# Tuning a nanobody against 7,8-dihydroneopterin aldolase

The starting design is a 120-residue nanobody (VHH) that lies against a mostly helical face of its target, 7,8-dihydroneopterin aldolase from Marinicella. Every structure and effect described here is a model's prediction, and none has been checked by experiment.

Target sequence: MDAITIENFRADTTIGVHDWEQQQKQPIIVNLRLECDCQEAADSDNIADALDYFTLTEHLKAFLAHNKCALIEYLAQQLIDEIFKVFPKVMAIDLHLQKPEAINNALVGVKLHRQR

Starting nanobody: QVQLQESGGGLVQPGGSLRLSCAASGSSIENFRFGWYRQDPGKGRELVALIYPSGTIVYAGSVKGRFTISRDNAKNTVYLEMSSLKPEDTAVYYCNAVLYRPGKRPEDFWGQGTQVTVSS

Predicted structure:
Amino acid sequence: MDAITIENFRADTTIGVHDWEQQQKQPIIVNLRLECDCQEAADSDNIADALDYFTLTEHLKAFLAHNKCALIEYLAQQLIDEIFKVFPKVMAIDLHLQKPEAINNALVGVKLHRQR
Amino acid sequence: QVQLQESGGGLVQPGGSLRLSCAASGSSIENFRFGWYRQDPGKGRELVALIYPSGTIVYAGSVKGRFTISRDNAKNTVYLEMSSLKPEDTAVYYCNAVLYRPGKRPEDFWGQGTQVTVSS
């Protein structure tokens, strides 16, 4: 299946089970593989036929800026739900969310795969 | 709990303008994210614009520069000002409200939709 990729998307959000984490934002890193049929855009060279990844990244940045939750699993699922809700061309999502400041000497993350 | 009622749709010529309203009842709206979505026949419902409680706004690329979303918390109403309308803007337009609660799935509310038709 054709896909659009967005790699190393960085944003700040409120995430964590501790009270001090809920009082501030911390960086996260998101990698996305968005399955969508690219044939129409490939045939037409018309931006209207393509997945609007600029609007998608602006949407996710805004969503994450207003997000407040505890678990990276929950946040990853909410991101997927938002993409499916807003971008009807996306048929399946591979998402890798990392919380780089969670552990001093490790990079903790979650990987989810979901289909419509 | 929250009920949404769209109004302001109709028939308009290309290049014209319309103002859509989304009146909310059952709760104050200051803490909700609002959005306008539209649905073409035979296609999925797509984003038009979002407005967050902070005032942060996101537009779909196809409407940026032509449409403006705003909110009036005192009137419990969200607006979509549409200008330079094109035939491809023809769709049913839906208002969406979202309440995010810690530890729970987001709560979505939808209006019934209002038809916008752009044709000569």

Residues are numbered sequentially along each chain, not by an antibody scheme. In CDR2, L50 and V58 rest on target H59, while Y52 and S54 cover the nearby patch of target A62, F63 and H66. CDR3 reaches target F63, Y74, Q78, D81, E82 and K85. In CDR1, R33 forms a salt bridge with target E82 but also sits near the like charge of target K85. The framework joins in too, with Y37 and L47 against target V86 and W110 against target K85.

Each trial mutates the best design so far, called the parent, and is compared with it.

## Trial 1: L50F/Y100F/D108Q

In the parent, L50 leans on target H59, Y100 touches target F63 and hydrogen bonds to target E82, and D108 forms a salt bridge with target K85. Predicted affinity decreases sharply, and the variant cannot be placed reliably. Added bulk, a missing hydroxyl and a missing charge could each contribute, but this trial cannot separate them.

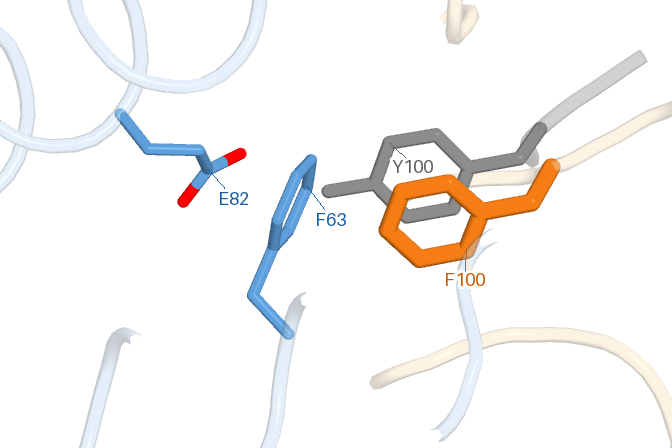
Y100F beside target F63 and E82, with the variant overlaid on the parent's pose, the old side chain gray, the new one orange and target residues blue. Throughout, dashed lines are the polar contacts of just the one model drawn; the text goes by what most predictions agree on, which may be fewer bonds.

## Trial 2: K104R

K104 in CDR3 hydrogen bonds to target Y74 through its backbone. The mutation is predicted to be neutral, so the parent stays. Arginine only grazes Y74, and probably matters little because it keeps the charge at a position whose hydrogen bond came from the main chain.

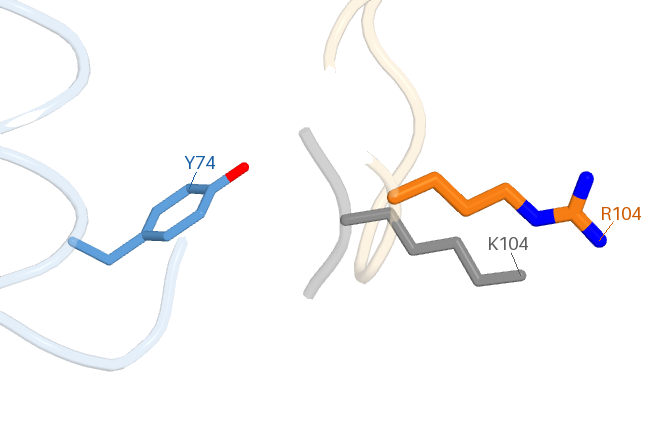
K104R next to target Y74.

## Trial 3: Y52M/T56N/V58S

All three sites are in CDR2. Y52 lies against target A62, F63 and H66 and hydrogen bonds to the F63 backbone, T56 skims target A62 and H66, and V58 rests on target H59. The combination is predicted to be very harmful, leaving no dependable binding pose. Removing an aromatic ring and a hydrophobic contact together plausibly strips too much from this loop, though no single mutation can be blamed.

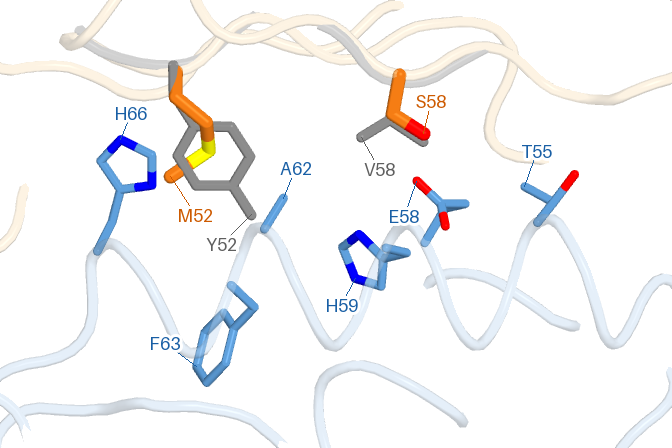
Y52M and V58S overlaid on the parent's pose, with target H59, A62, F63 and H66 among the residues drawn.

## Trial 4: Y52R/Y100K/R105G

Y52 and Y100 both contact target F63, and R105 makes a salt bridge with target D81. Predicted affinity decreases greatly, and the model finds no convincing placement. Flexible, positive side chains are probably poor substitutes for rings around a phenylalanine, and glycine may add to the cost by loosening CDR3.

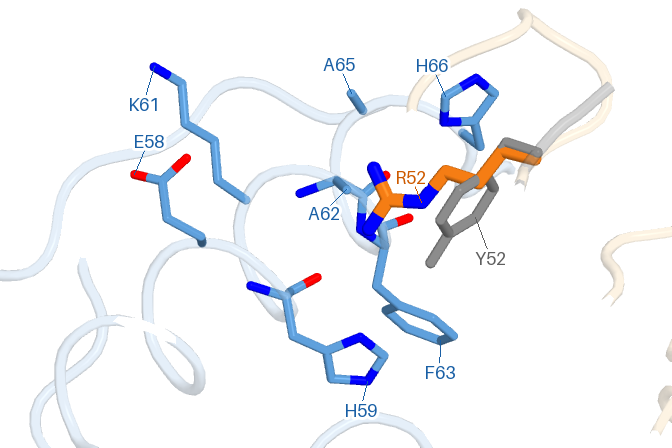
Y52R overlaid on the parent's pose, near target residues including H59, A62, F63 and H66.

## Trial 5: L50F

L50, at the start of CDR2, sits against target H59. On its own, the mutation is predicted to be deleterious. The resulting pose is too uncertain to read contacts from, but a rigid ring may not fit the space that leucine fills.

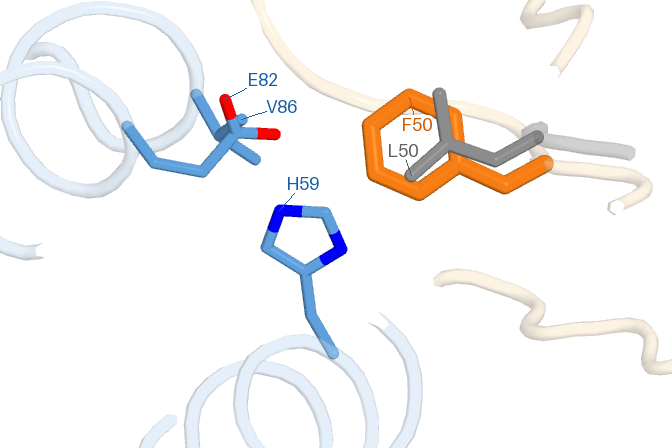
L50F with target H59, E82 and V86.

## Trial 6: S54D

S54 in CDR2 touches target H66 and hydrogen bonds to it. Predicted affinity increases, and S54D becomes part of the parent. Aspartate makes the same kinds of contact as serine, so the gain may lie in their quality: a carboxylate is a strong acceptor for a histidine NH, particularly if the ring is sometimes protonated.

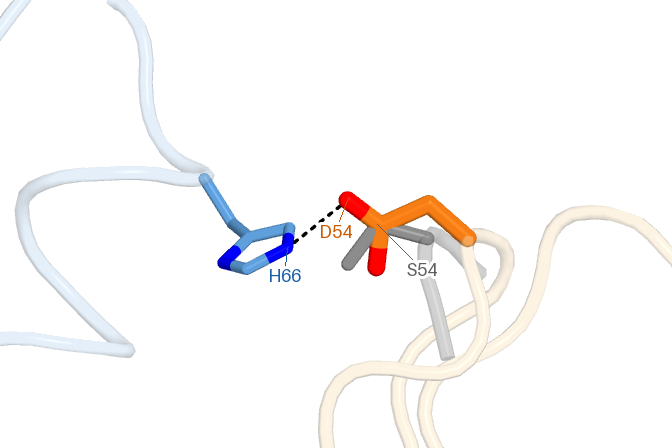
S54D next to target H66.

## Trial 7: T56Y

In the current parent, T56 rests against target H66. Tyrosine is predicted to be harmless but no better, and is not kept. The ring reaches target A62 as well as H66, while binder P106 loses its contact with target Q78. The gain and the loss may cancel.

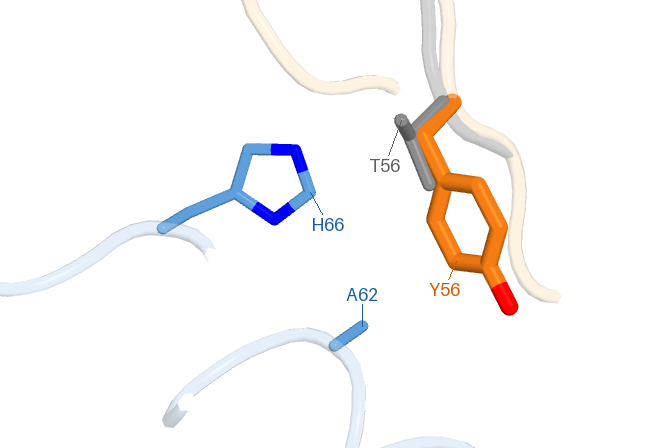
T56Y with target A62 and H66.

## Trial 8: I57T

I57 in CDR2 has no persistent contact with the target. The mutation is predicted to be beneficial, and the parent now carries S54D/I57T. Threonine makes no lasting contact either, so the interface does not explain the result. An indirect effect on the neighbouring binder residues T56 and V58 is one possibility.

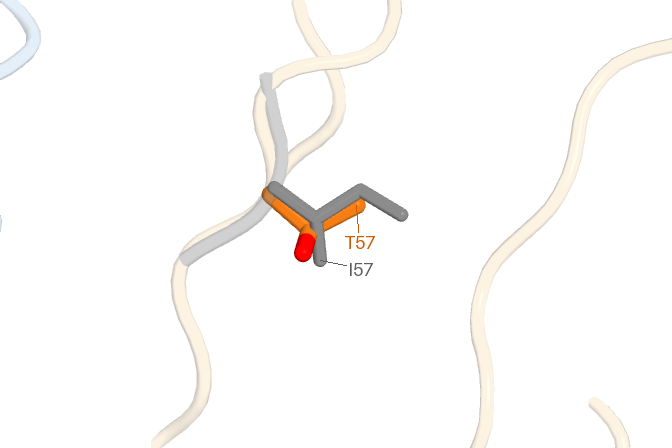
I57T, with no target residue near enough to draw.

## Trial 9: Y100F

Y100 in CDR3 lies against target F63 and hydrogen bonds to target E82. Predicted affinity is essentially unchanged, and the parent keeps tyrosine. Phenylalanine holds the F63 contact without the hydrogen bond, which suggests that the ring does most of the work. An exposed hydrogen bond often earns little, because water can take its place.

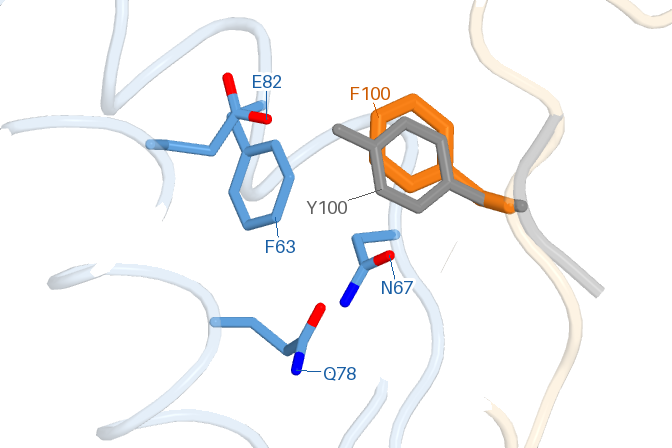
Y100F among target F63, N67, Q78 and E82.

## Trial 10: L50W

The parent's L50 is in contact with target H59. Tryptophan here is predicted to be strongly deleterious. It touches both H59 and target E82, and binder Y100 loses its hydrogen bond to E82. That bond looked dispensable in trial 9, so crowding is the likelier cause, which also fits the milder penalty for the smaller phenylalanine.

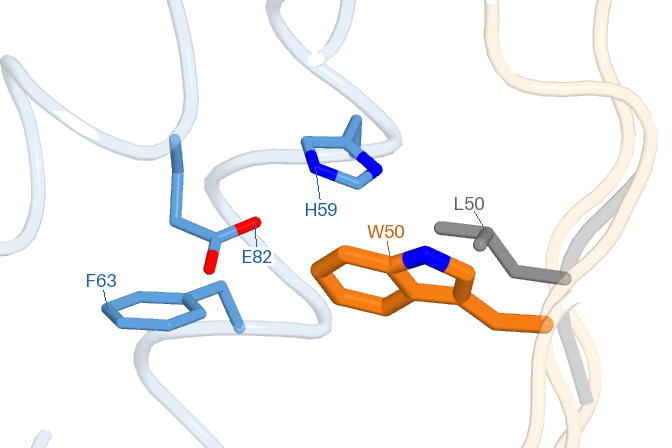
L50W with target H59, F63 and E82.

## Trial 11: D108Q

D108 in CDR3 pairs with the positive charge of target K85. The result is a large decrease in predicted affinity. Glutamine still touches K85 and hydrogen bonds to it, but the salt bridge is gone, as is a contact between framework E46 and target P88. The charge itself seems important, perhaps because it offsets the repulsion between binder R33 and that lysine.

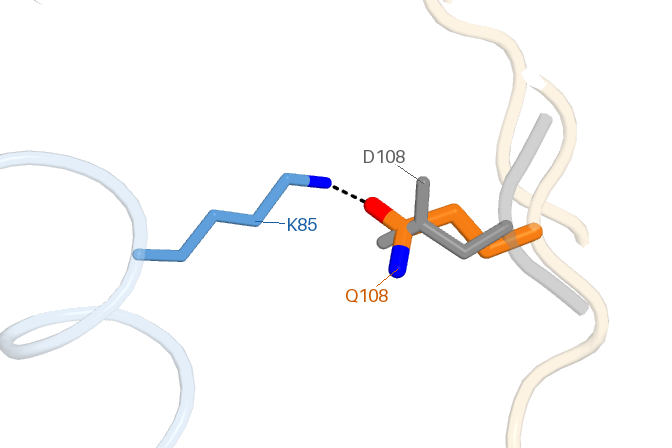
D108Q next to target K85.

## Trial 12: T56K

T56 sits against target H66, as does the nearby binder D54. Lysine is predicted to be harmful. It still touches H66, so no lost contact accounts for this. Since the bulky tyrosine was tolerated, the likelier problem is a positive charge beside the histidine.

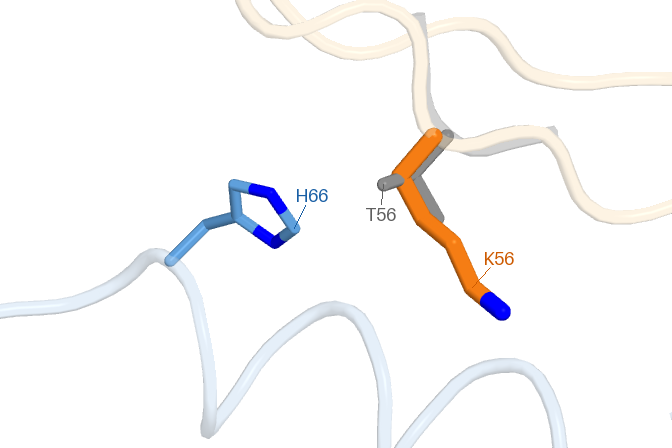
T56K next to target H66.

## Trial 13: Y52F

In this parent, Y52 rests on target A62 and H66 and hydrogen bonds to the backbone of target F63. Predicted affinity decreases without the hydroxyl. Phenylalanine contacts all three residues but cannot make the hydrogen bond, which is the probable cost. The same substitution was neutral at position 100, so each tyrosine needs judging in its own setting.

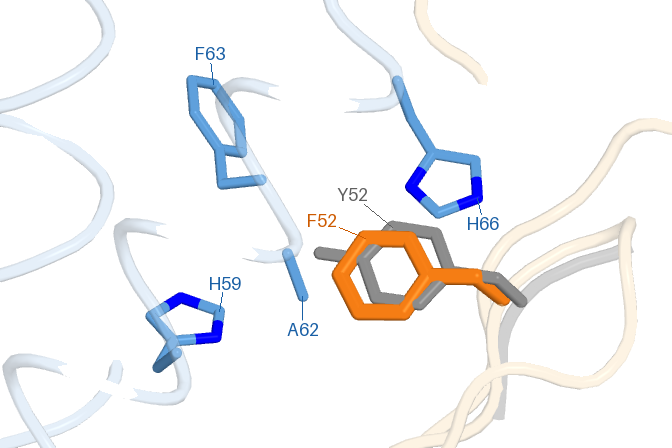
Y52F among target H59, A62, F63 and H66.

## Trial 14: Y52D

Y52 supplies both a ring against target A62 and H66 and a hydrogen bond to the target's F63 backbone. Aspartate is predicted to be highly deleterious, and no trustworthy pose emerges. It is short, charged and normally unable to donate a hydrogen bond. Faring worse than phenylalanine suggests that the ring matters in addition to the hydroxyl.

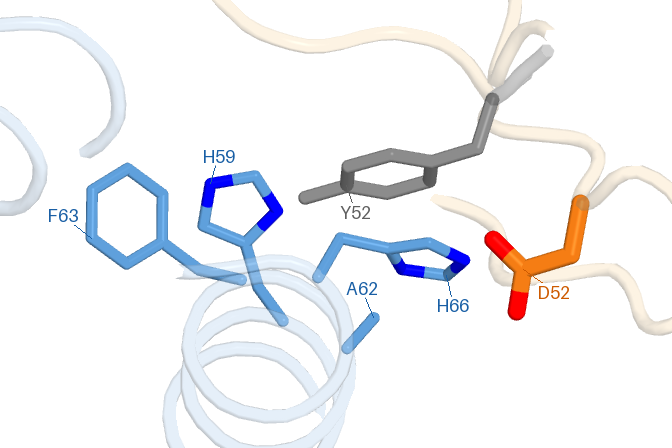
Y52D with target H59, A62, F63 and H66.

## Trial 15: Y100F/K104R/E107L

Within CDR3, Y100 contacts target F63 and E82, the K104 backbone hydrogen bonds to target Y74, and E107 has no regular partner on the target. Together the mutations are predicted to be helpful, and all three enter the parent. F100 stays on F63 without the bond to E82, R104 keeps the backbone bond, and L107 makes no consistent contact.

These contacts do not explain the gain. Y100F and K104R were each neutral alone, which hints at E107L, perhaps through loop shape. It has not been tried alone, however, so a combined effect is also possible.

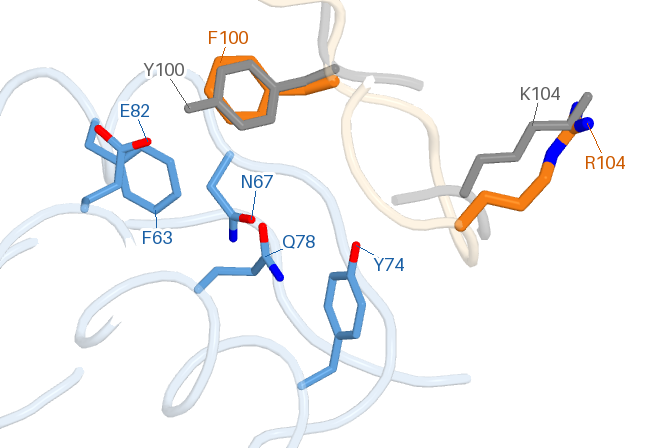
Y100F and K104R with target F63, N67, Y74, Q78 and E82.

## Trial 16: R105M

R105 paired with target D81 in the starting design, but in this parent it only brushes target Y74. The swap is predicted to be neutral and is not carried forward. Methionine makes the same glancing contact, so there is apparently little to lose here.

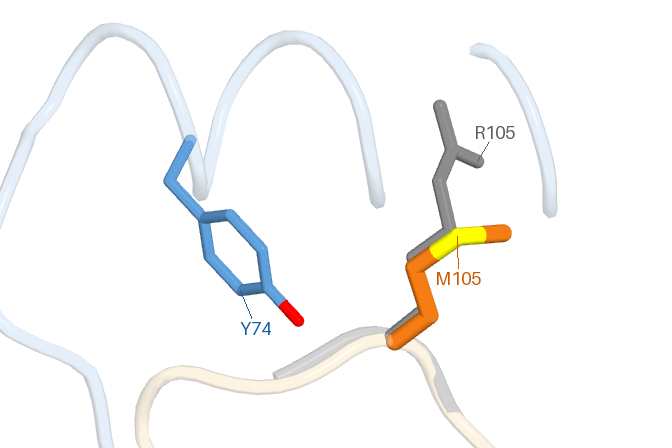
R105M near target Y74.

## Trial 17: N96W

N96, at the base of CDR3, hydrogen bonds to target K85. With tryptophan, predicted affinity decreases steeply. The ring lies against target K85 and V86, but the hydrogen bond disappears, framework W110 loses its contact with K85, and binder G61 loses a backbone hydrogen bond to target D52. Binder R33 is no longer near K85, yet that relief does not appear to compensate. The large ring probably disrupts the arrangement around the lysine.

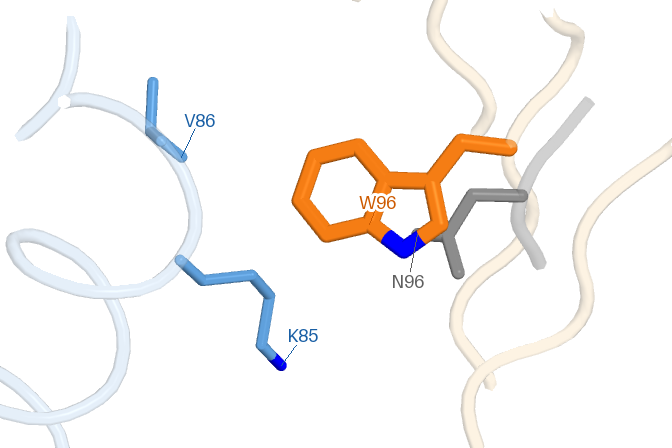
N96W with target K85 and V86.

## The final design

The best design is the one from trial 15, carrying S54D/I57T/Y100F/K104R/E107L. Its predicted affinity is far higher than that of the starting nanobody, and its interface is modelled with confidence.

Final sequence: QVQLQESGGGLVQPGGSLRLSCAASGSSIENFRFGWYRQDPGKGRELVALIYPDGTTVYAGSVKGRFTISRDNAKNTVYLEMSSLKPEDTAVYYCNAVLFRPGRRPLDFWGQGTQVTVSS

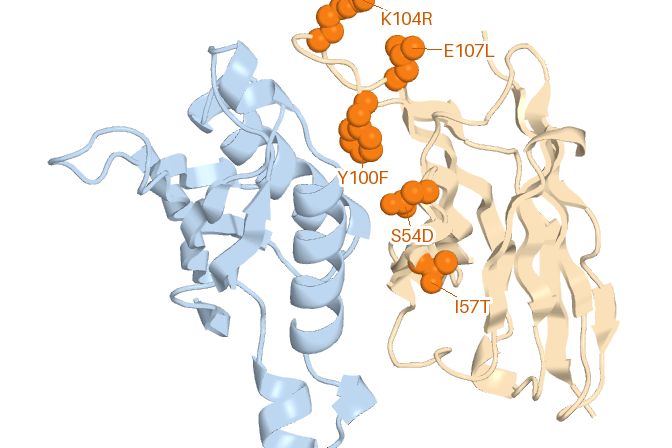
The whole final complex, with the target pale blue, the nanobody pale orange and the side chains that differ from the start as orange spheres.

## What this target wants from a binder

Along the target helix bearing H59, A62, F63 and H66, the predictions favor a closely fitted CDR2. That means tyrosine at 52 for both ring and hydroxyl, aspartate at 54 facing H66, and leucine at 50 against H59, alongside V58. In CDR3, either tyrosine or phenylalanine at 100 serves to cover target F63.

Around target K85, they favor a negative charge at binder position 108 and a small hydrogen-bonding side chain at 96. Binder R33 and W110 hold their contacts with target E82 and K85 in the final model, though neither was mutated. Threonine at 57 and the Y100F/K104R/E107L set are also favored, for reasons the contacts leave open.

The predictions argue against aromatic bulk at binder positions 50 and 96, lysine at 56, replacing Y52, and neutralizing D108.